# Fitting a minibinder to a DUF721 protein

How can a small helical protein bury greasy side chains while also satisfying the charges and exposed backbone beside them? That is the problem posed by this site on a DUF721 domain-containing protein from Comamonadaceae, which spans loops, helices and strands. Every structure and outcome here is a computed prediction, with nothing measured in a lab.

Target sequence: MNRRQTPFTLQQAADESPTLAGLMARARDADLRLKAVEDLIPAGMRAGIQAGPAEGSDWCLLVNGSAAAAKLRQLGPMLVTRLRARGWDVATIRIKVRGQPR

Starting binder: DRLRELIRLLIEMAKWQRRLNARLRSWYGPDDDDDDGDESRRRYRKPVRELNEAFRPEYGEILRRIEEEIERRRR

In silico complex, binder last:
């Protein structure tokens, strides 16, 4: 996997801001969790799913539309099992239906 | 060359700020659930302000370097 240097300016901002560093770490963790379970999600649904934040043992997934949310909730126990097998402390996956931008 | 690099840095930093802002809006912005509206706004305001404040001095630094490079080329 090829590494890319981020600009020094962004890295300096992250180094000097615990909030920015924390947000970047949470975003990366969310992306890694979704990557770990994406093969369990039907390919047609993946484009409408975003990784959300983790709060304690709850992990949030954002999805467009109630029909996709219902299907994703049915997959929840399987996703939790996969995440635990990969080392994440996940008890529940919460599904949030994303609001439409104006 | 140096001016081009500074302009690329400015563009890359703006792209990163836009990506992080969009993620915060997705995570904490409004959704279709009735009971999340006011909490989502409260959760959203502080991280967005802190994100923007972290980037603001970096834009100022890059702009100063661009002005210095332009002035150097006029000499």
């Amino acid at each position: 996997m090829n590494r890319r240097q981020t600009p020094f300016t962004l890295q300096q901002a992250a180094d000097e801001s615990p909030t920015l560093a924390g947000l970047m770490a949470r975003a990366r963790d969310a992306d890694l969790r979704l990557k770990a379970v994406e093969d369990l999600i039907p390919a047609g649904m993946r484009a409408g799913i975003q990784a959300g934040p983790a709060e304690g043992s709850d992990w949030c997934l954002l999805v467009n539309g109630s029909a996709a949310a219902a299907k994703l909730r049915q997959l929840g126990p399987m996703l939790v099992t996969r995440l635990r097998a990969r080392g994440w402390d996940v008890a529940t996956i919460r599904i949030k239906v994303r609001g439409q931008p104006r | 060359d140096r001016l081009r690099e500074l302009i690329r840095l400015l563009i890359e930093m703006a792209k990163w700020q836009r990506r992080l802002n969009a993620r915060l809006r997705s995570w904490y912005g409004p959704d279709d659930d009735d009971d999340d509206g006011d909490e989502s706004r409260r959760r959203y305001r502080k991280p967005v302000r802190e994100l923007n404040e972290a980037f603001r001095p970096e834009y100022g630094e890059i702009l100063r370097r661009i002005e210095e490079e332009i002035e150097r080329r006029r000499r």

The binder has two helices joined by a loop. Its first helix sets Trp16 against target Leu10, pairs Arg23 with target Asp31, and rests Trp27 between helix and strand residues of the target. Its second helix brings Phe55 against target Leu10 and Leu20. Each step edits the current lead, meaning the best binder design so far.

## 1. Leu20Met

What happens with Leu20Met, in the first helix? The design is predicted to bind better and becomes the current lead. The leucine only grazes target Leu20, whereas methionine packs against target Ala27. Binder Trp16 also gains target Leu20 and Met24, though binder Leu24 and Trp27 give up some packing. The flexible side chain may let the helix settle more favorably.

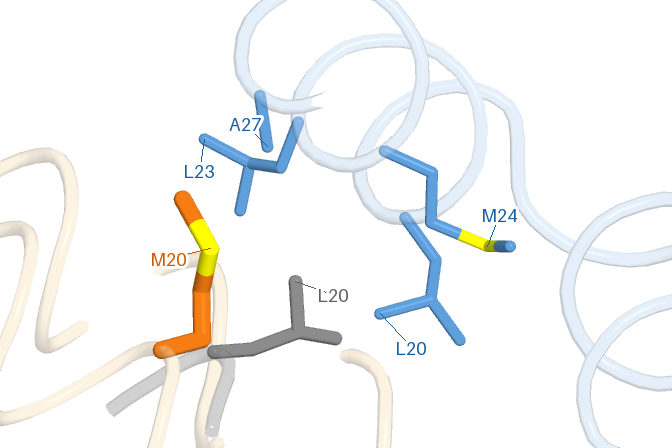
Leu20Met, with the old side chain gray, the new one orange, and target Leu20, Leu23, Met24 and Ala27 blue. Each close-up shows one of several predicted models, with close polar atoms joined by dashes; only those that persist from model to model count as bonds in the text.

## 2. Pro47Trp

How does Pro47Trp fare in the second helix? The prediction is about level, so proline stays. Tryptophan lies against target Leu23, which proline only brushes, but binder Met20 loses target Ala27. The gain and loss may cancel.

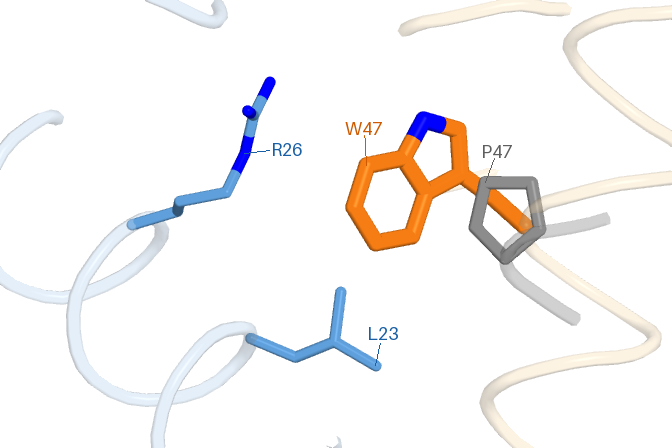
Pro47Trp beside target Leu23 and Arg26.

## 3. Trp27Glu, Asp32Tyr, Glu50Ser

What follows from combining Trp27Glu, Asp32Tyr and Glu50Ser? The variant is a far poorer predicted binder and is dropped. It cannot be placed reliably, so only the old contacts offer clues. Binder Trp27 nestles against target Ala30, Gly52 and Pro53 and hydrogen-bonds to the backbone of target Ala51, while binder Asp32 and Glu50 make little contact. Trading that ring for a charge is the likeliest cause, though it is not tested alone.

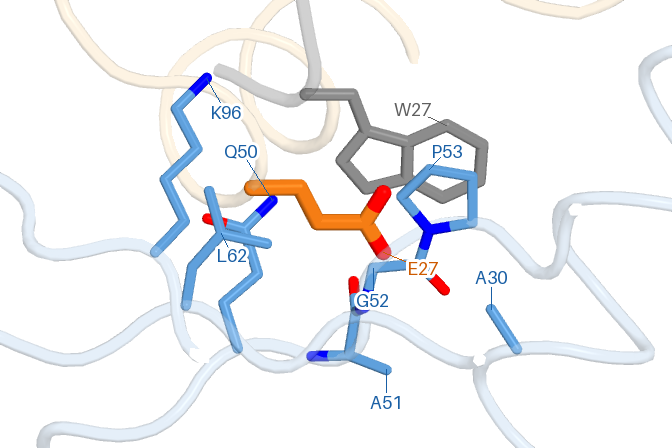
Trp27Glu laid onto the earlier pose, near target Ala30, Ala51, Gly52 and Pro53.

## 4. Leu9Lys, Arg23Asp, Asp32Gln, Ile62Val

Where do Leu9Lys, Arg23Asp, Asp32Gln and Ile62Val leave the design? It comes out behind in the prediction, with no dependable pose, and the current lead stands. Before the edits, binder Leu9 rests on target Phe8 and Thr9, and binder Arg23 forms a salt bridge with target Asp31. The other two positions have no lasting contact. Aspartate at 23 would face a like charge, which is one plausible contributor.

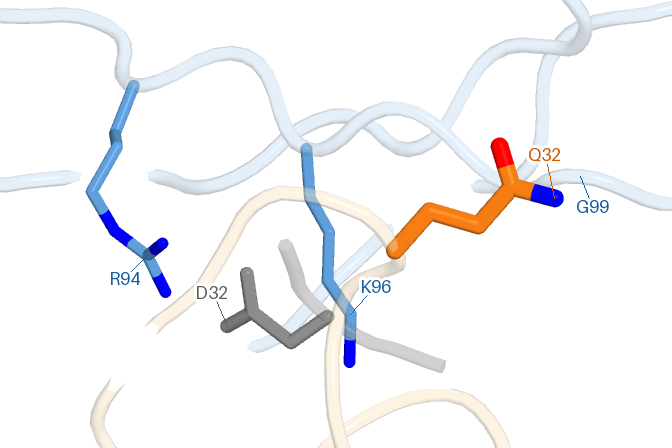
Asp32Gln laid onto the earlier pose, with target Arg94, Lys96 and Gly99.

## 5. Asp32Ser, Glu50Gln, Ala54Gly

What do Asp32Ser, Glu50Gln and Ala54Gly do together? The modelled interaction hardly changes, and none is kept. Serine reaches target Gly99 and glutamine sits more snugly on target Thr19, but glycine gives up alanine's packing against target Thr19 and Leu20. These changes may offset one another.

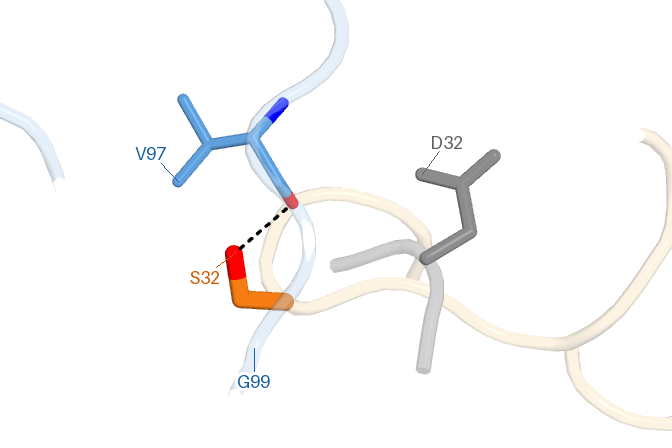
Asp32Ser near target Val97 and Gly99, with the old binder laid onto the new pose.

## 6. Trp16Thr, Leu51Asp

How does the design respond to Trp16Thr with Leu51Asp? It is predicted to bind far worse, and both edits are discarded. In the current lead, Trp16 covers target Leu10, Leu20 and Met24, and binder Leu51 meets target Leu23. The variant has no trustworthy placement. Shrinking one side chain and charging the other probably leaves this greasy surface without a suitable partner.

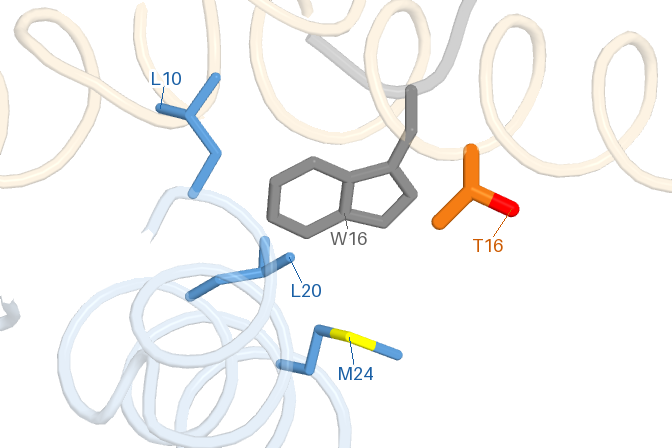
Trp16Thr with target Leu10, Leu20 and Met24.

## 7. Leu9Ala, Glu12Asp, Gly29Ala, Glu58Ala

What comes of Leu9Ala, Glu12Asp, Gly29Ala and Glu58Ala? The modelled interaction gets stronger, and all four carry forward. Binder Ala58 trades target Ala13 for Phe8 and removes a negative charge near target Glu16. In the loop, binder Ala29 gains a backbone hydrogen bond to target Lys96. Either change could help, while binder Ala9 makes less contact than leucine and position 12 stays unengaged.

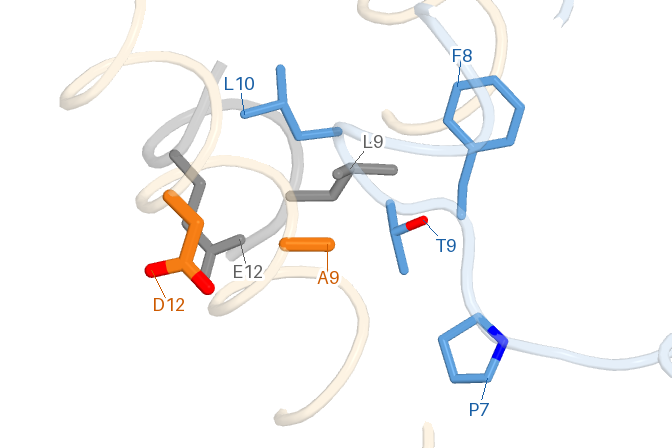
Leu9Ala and Glu12Asp alongside target Pro7, Phe8, Thr9 and Leu10.

## 8. Arg2Tyr, Glu5Ser

What about Arg2Tyr and Glu5Ser, early in the first helix? This version comes out ahead in the prediction and takes over as the current lead. Neither old residue holds a contact. Tyrosine now lies along target Gln5 and Thr6 and hydrogen-bonds to the latter's backbone, while serine has no steady partner. Extending the interface onto this target loop may explain the pair's gain.

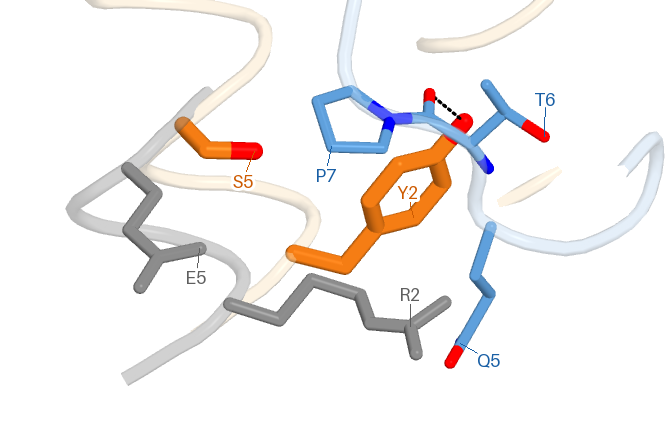
Arg2Tyr and Glu5Ser with target Gln5, Thr6 and Pro7.

## 9. Met20Phe, Tyr28Trp, Arg72Tyr

How do Met20Phe, Tyr28Trp and Arg72Tyr play out? The modelled interaction gets much weaker, so the current lead remains. Position 20 shifts from target Leu23 and Ala27 to target Leu20 and Met24. Tryptophan touches target Arg26 without tyrosine's hydrogen bond, and binder Arg23 loses its bond to the backbone of target Ala27. Binder Tyr72 does reach target Arg3, but the new packing apparently cannot repay these disruptions.

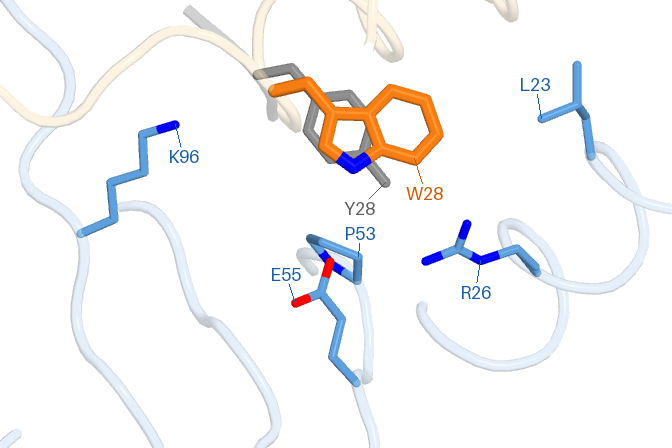
Tyr28Trp among target Leu23, Arg26, Pro53, Glu55 and Lys96.

## 10. Tyr2Leu, Glu50Arg, Ala54Glu, Arg65Gln

What is the effect of Tyr2Leu, Glu50Arg, Ala54Glu and Arg65Gln? The variant falls far behind in the prediction and is set aside. Binder positions 2 and 65 both lose hydrogen bonds to the backbone of target Thr6. Binder Arg50 leans on target Thr19, but position 54 leaves target Thr19 and Leu20 for Ser17. A looser hold on the loop and a charge beside a leucine could both contribute.

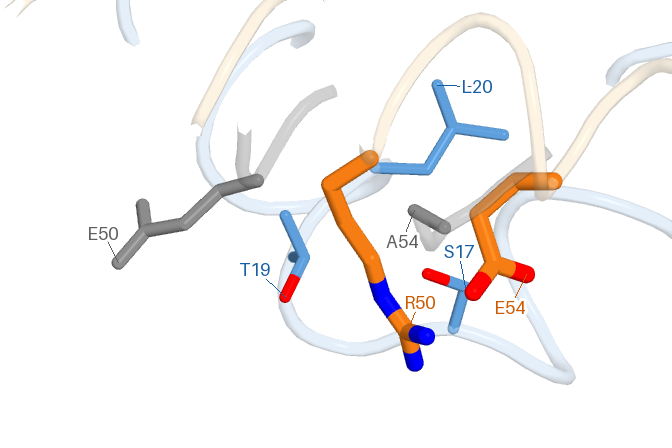
Ala54Glu and Glu50Arg near target Ser17, Thr19 and Leu20.

## 11. Ser26Ala, Asp32Glu, Leu51Ala

Where do Ser26Ala, Asp32Glu and Leu51Ala take the design? It is a better predicted binder, and all three are adopted. Binder Ala26 loses a hydrogen bond to target Gln50 but keeps its backbone bond to target Lys96. Glutamate reaches target Gly99, and binder Ala51 eases off target Leu23. These local contacts hardly explain the gain. Farther away, binder Ser5 and Leu6 engage target Phe8, suggesting a wider adjustment.

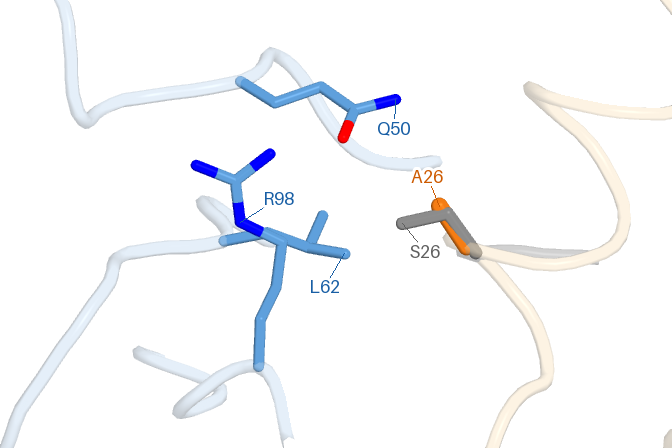
Ser26Ala with target Gln50, Leu62 and Arg98.

## 12. Asp12Gln, Ala26Gly, Ala58Ile

What results from Asp12Gln, Ala26Gly and Ala58Ile? The design is predicted to bind worse, so nothing carries forward. Isoleucine gains target Ala13, but position 12 lets go of target Leu10, and binder Ser5 loses target Phe8. Glycine preserves the backbone bond to target Lys96, although it may make the helix less stable.

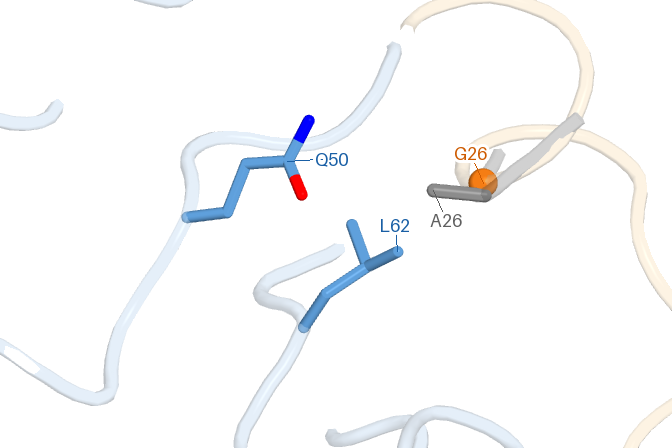
Ala26Gly beside target Gln50 and Leu62.

## 13. Ala51Ser

How does Ala51Ser do alone? It gives a poorer predicted binder, and alanine stays. Alanine skims target Leu20 and Leu23, and serine only the latter. Binder Ser5 also loses target Pro7 and Phe8. A hydroxyl probably suits these leucines poorly, consistent with the aspartate tried here in step 6.

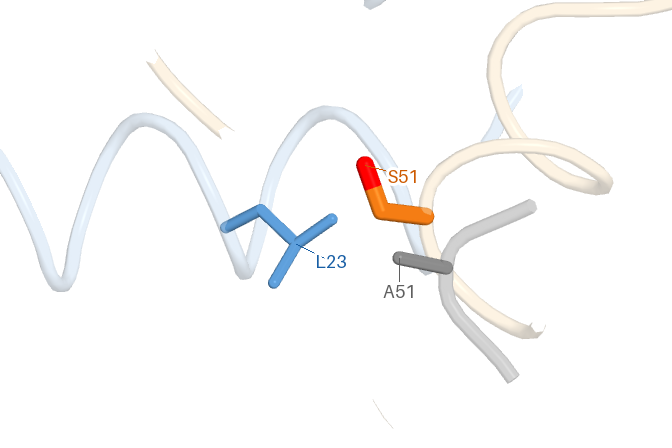
Ala51Ser next to target Leu23.

## 14. Tyr2Ser

What does Tyr2Ser do? The modelled interaction gets weaker, and tyrosine is retained. By now the ring only brushes target Thr6 and Phe8, and serine just grazes target Gln5. Yet binder Ser5 again loses target Pro7 and Phe8, so tyrosine may help indirectly by positioning that loop.

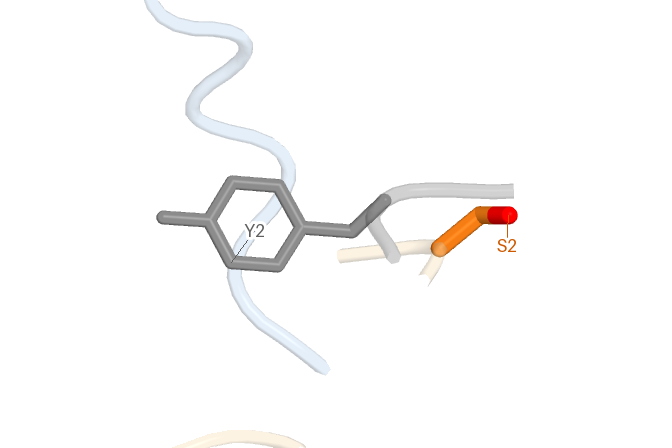
Tyr2Ser, with the old binder laid onto the new pose and no target residue close enough to draw.

## 15. Glu61Arg

How does Glu61Arg affect the design? It is predicted to bind better and becomes the current lead. The old glutamate sits near target Glu16, a like charge, whereas arginine lies against that residue and forms a salt bridge. This lone edit most likely works by turning repulsion into attraction.

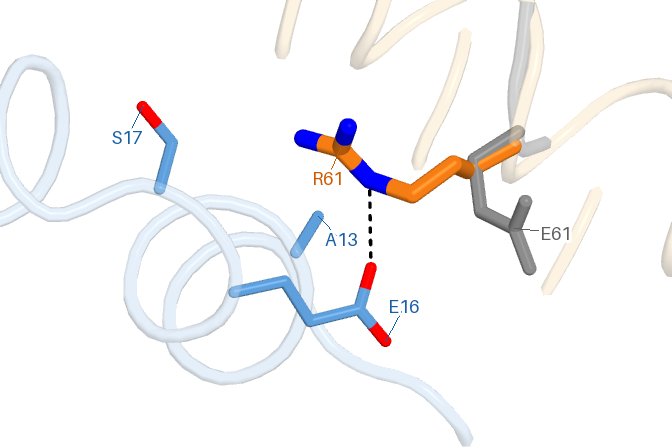
Glu61Arg with target Ala13, Glu16 and Ser17.

## 16. Glu32Lys, Ala58Ser, Arg61Met, Arg65Asn

What happens with Glu32Lys, Ala58Ser, Arg61Met and Arg65Asn? The result is a much poorer predicted binder and is not kept. Both binder arginines form salt bridges with target Glu16, while their neutral replacements rest on target Phe8. Binder positions 32 and 58 make little contact either way. Lost charge pairing is the likeliest cause, though binder Ser5 also releases the target loop.

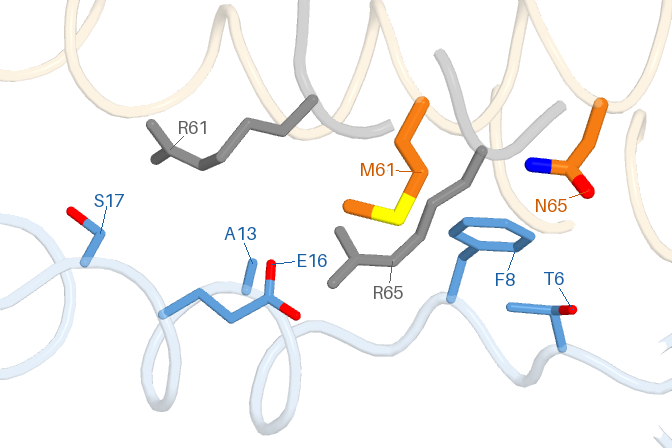
Arg61Met and Arg65Asn near target Thr6, Phe8, Ala13, Glu16 and Ser17.

## The resulting design

The best design overall comes from step 15 and is predicted to bind far better than the start. It carries Arg2Tyr, Glu5Ser, Leu9Ala, Glu12Asp, Leu20Met, Ser26Ala, Gly29Ala, Asp32Glu, Leu51Ala, Glu58Ala and Glu61Arg, and its interface is modelled with confidence.

Final binder: DYLRSLIRALIDMAKWQRRMNARLRAWYAPDEDDDDGDESRRRYRKPVREANEAFRPAYGRILRRIEEEIERRRR

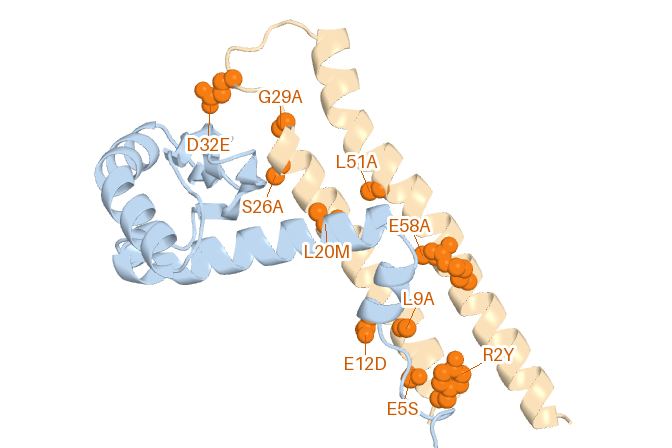
The final complex, with the target pale blue, the binder pale orange and side chains that differ from the start as orange spheres.

## What this target wants

The predictions favor a nonpolar center. Binder Trp16 covers target Leu10, Ala14, Leu20 and Met24, and a flexible methionine at binder position 20 spans target Leu23 and Ala27. Binder Met13, Leu24 and Phe55 fill out this face, with small alanines at 51 and 54.

At one end, they favor binder Trp27 against target Ala30, Gly52 and Pro53, supported by backbone bonds to target Lys96. Binder Arg23 pairs with target Asp31, and binder Tyr28 hydrogen-bonds to target Arg26. At the other end, binder Ser5, Leu6, Ala9 and Ile62 gather around target Phe8, with tyrosine preferred at position 2, while arginines at 61 and 65 answer target Glu16.

The predictions argue against acids facing target Glu16 or Asp31, polar side chains at binder position 51, replacing Trp16 or Trp27 with smaller polar residues, and enlarging binder positions 20 and 28 together. Single edits support the preferences for binder Tyr2, Met20, Ala51 and Arg61. The rest are inferred from contacts and grouped edits.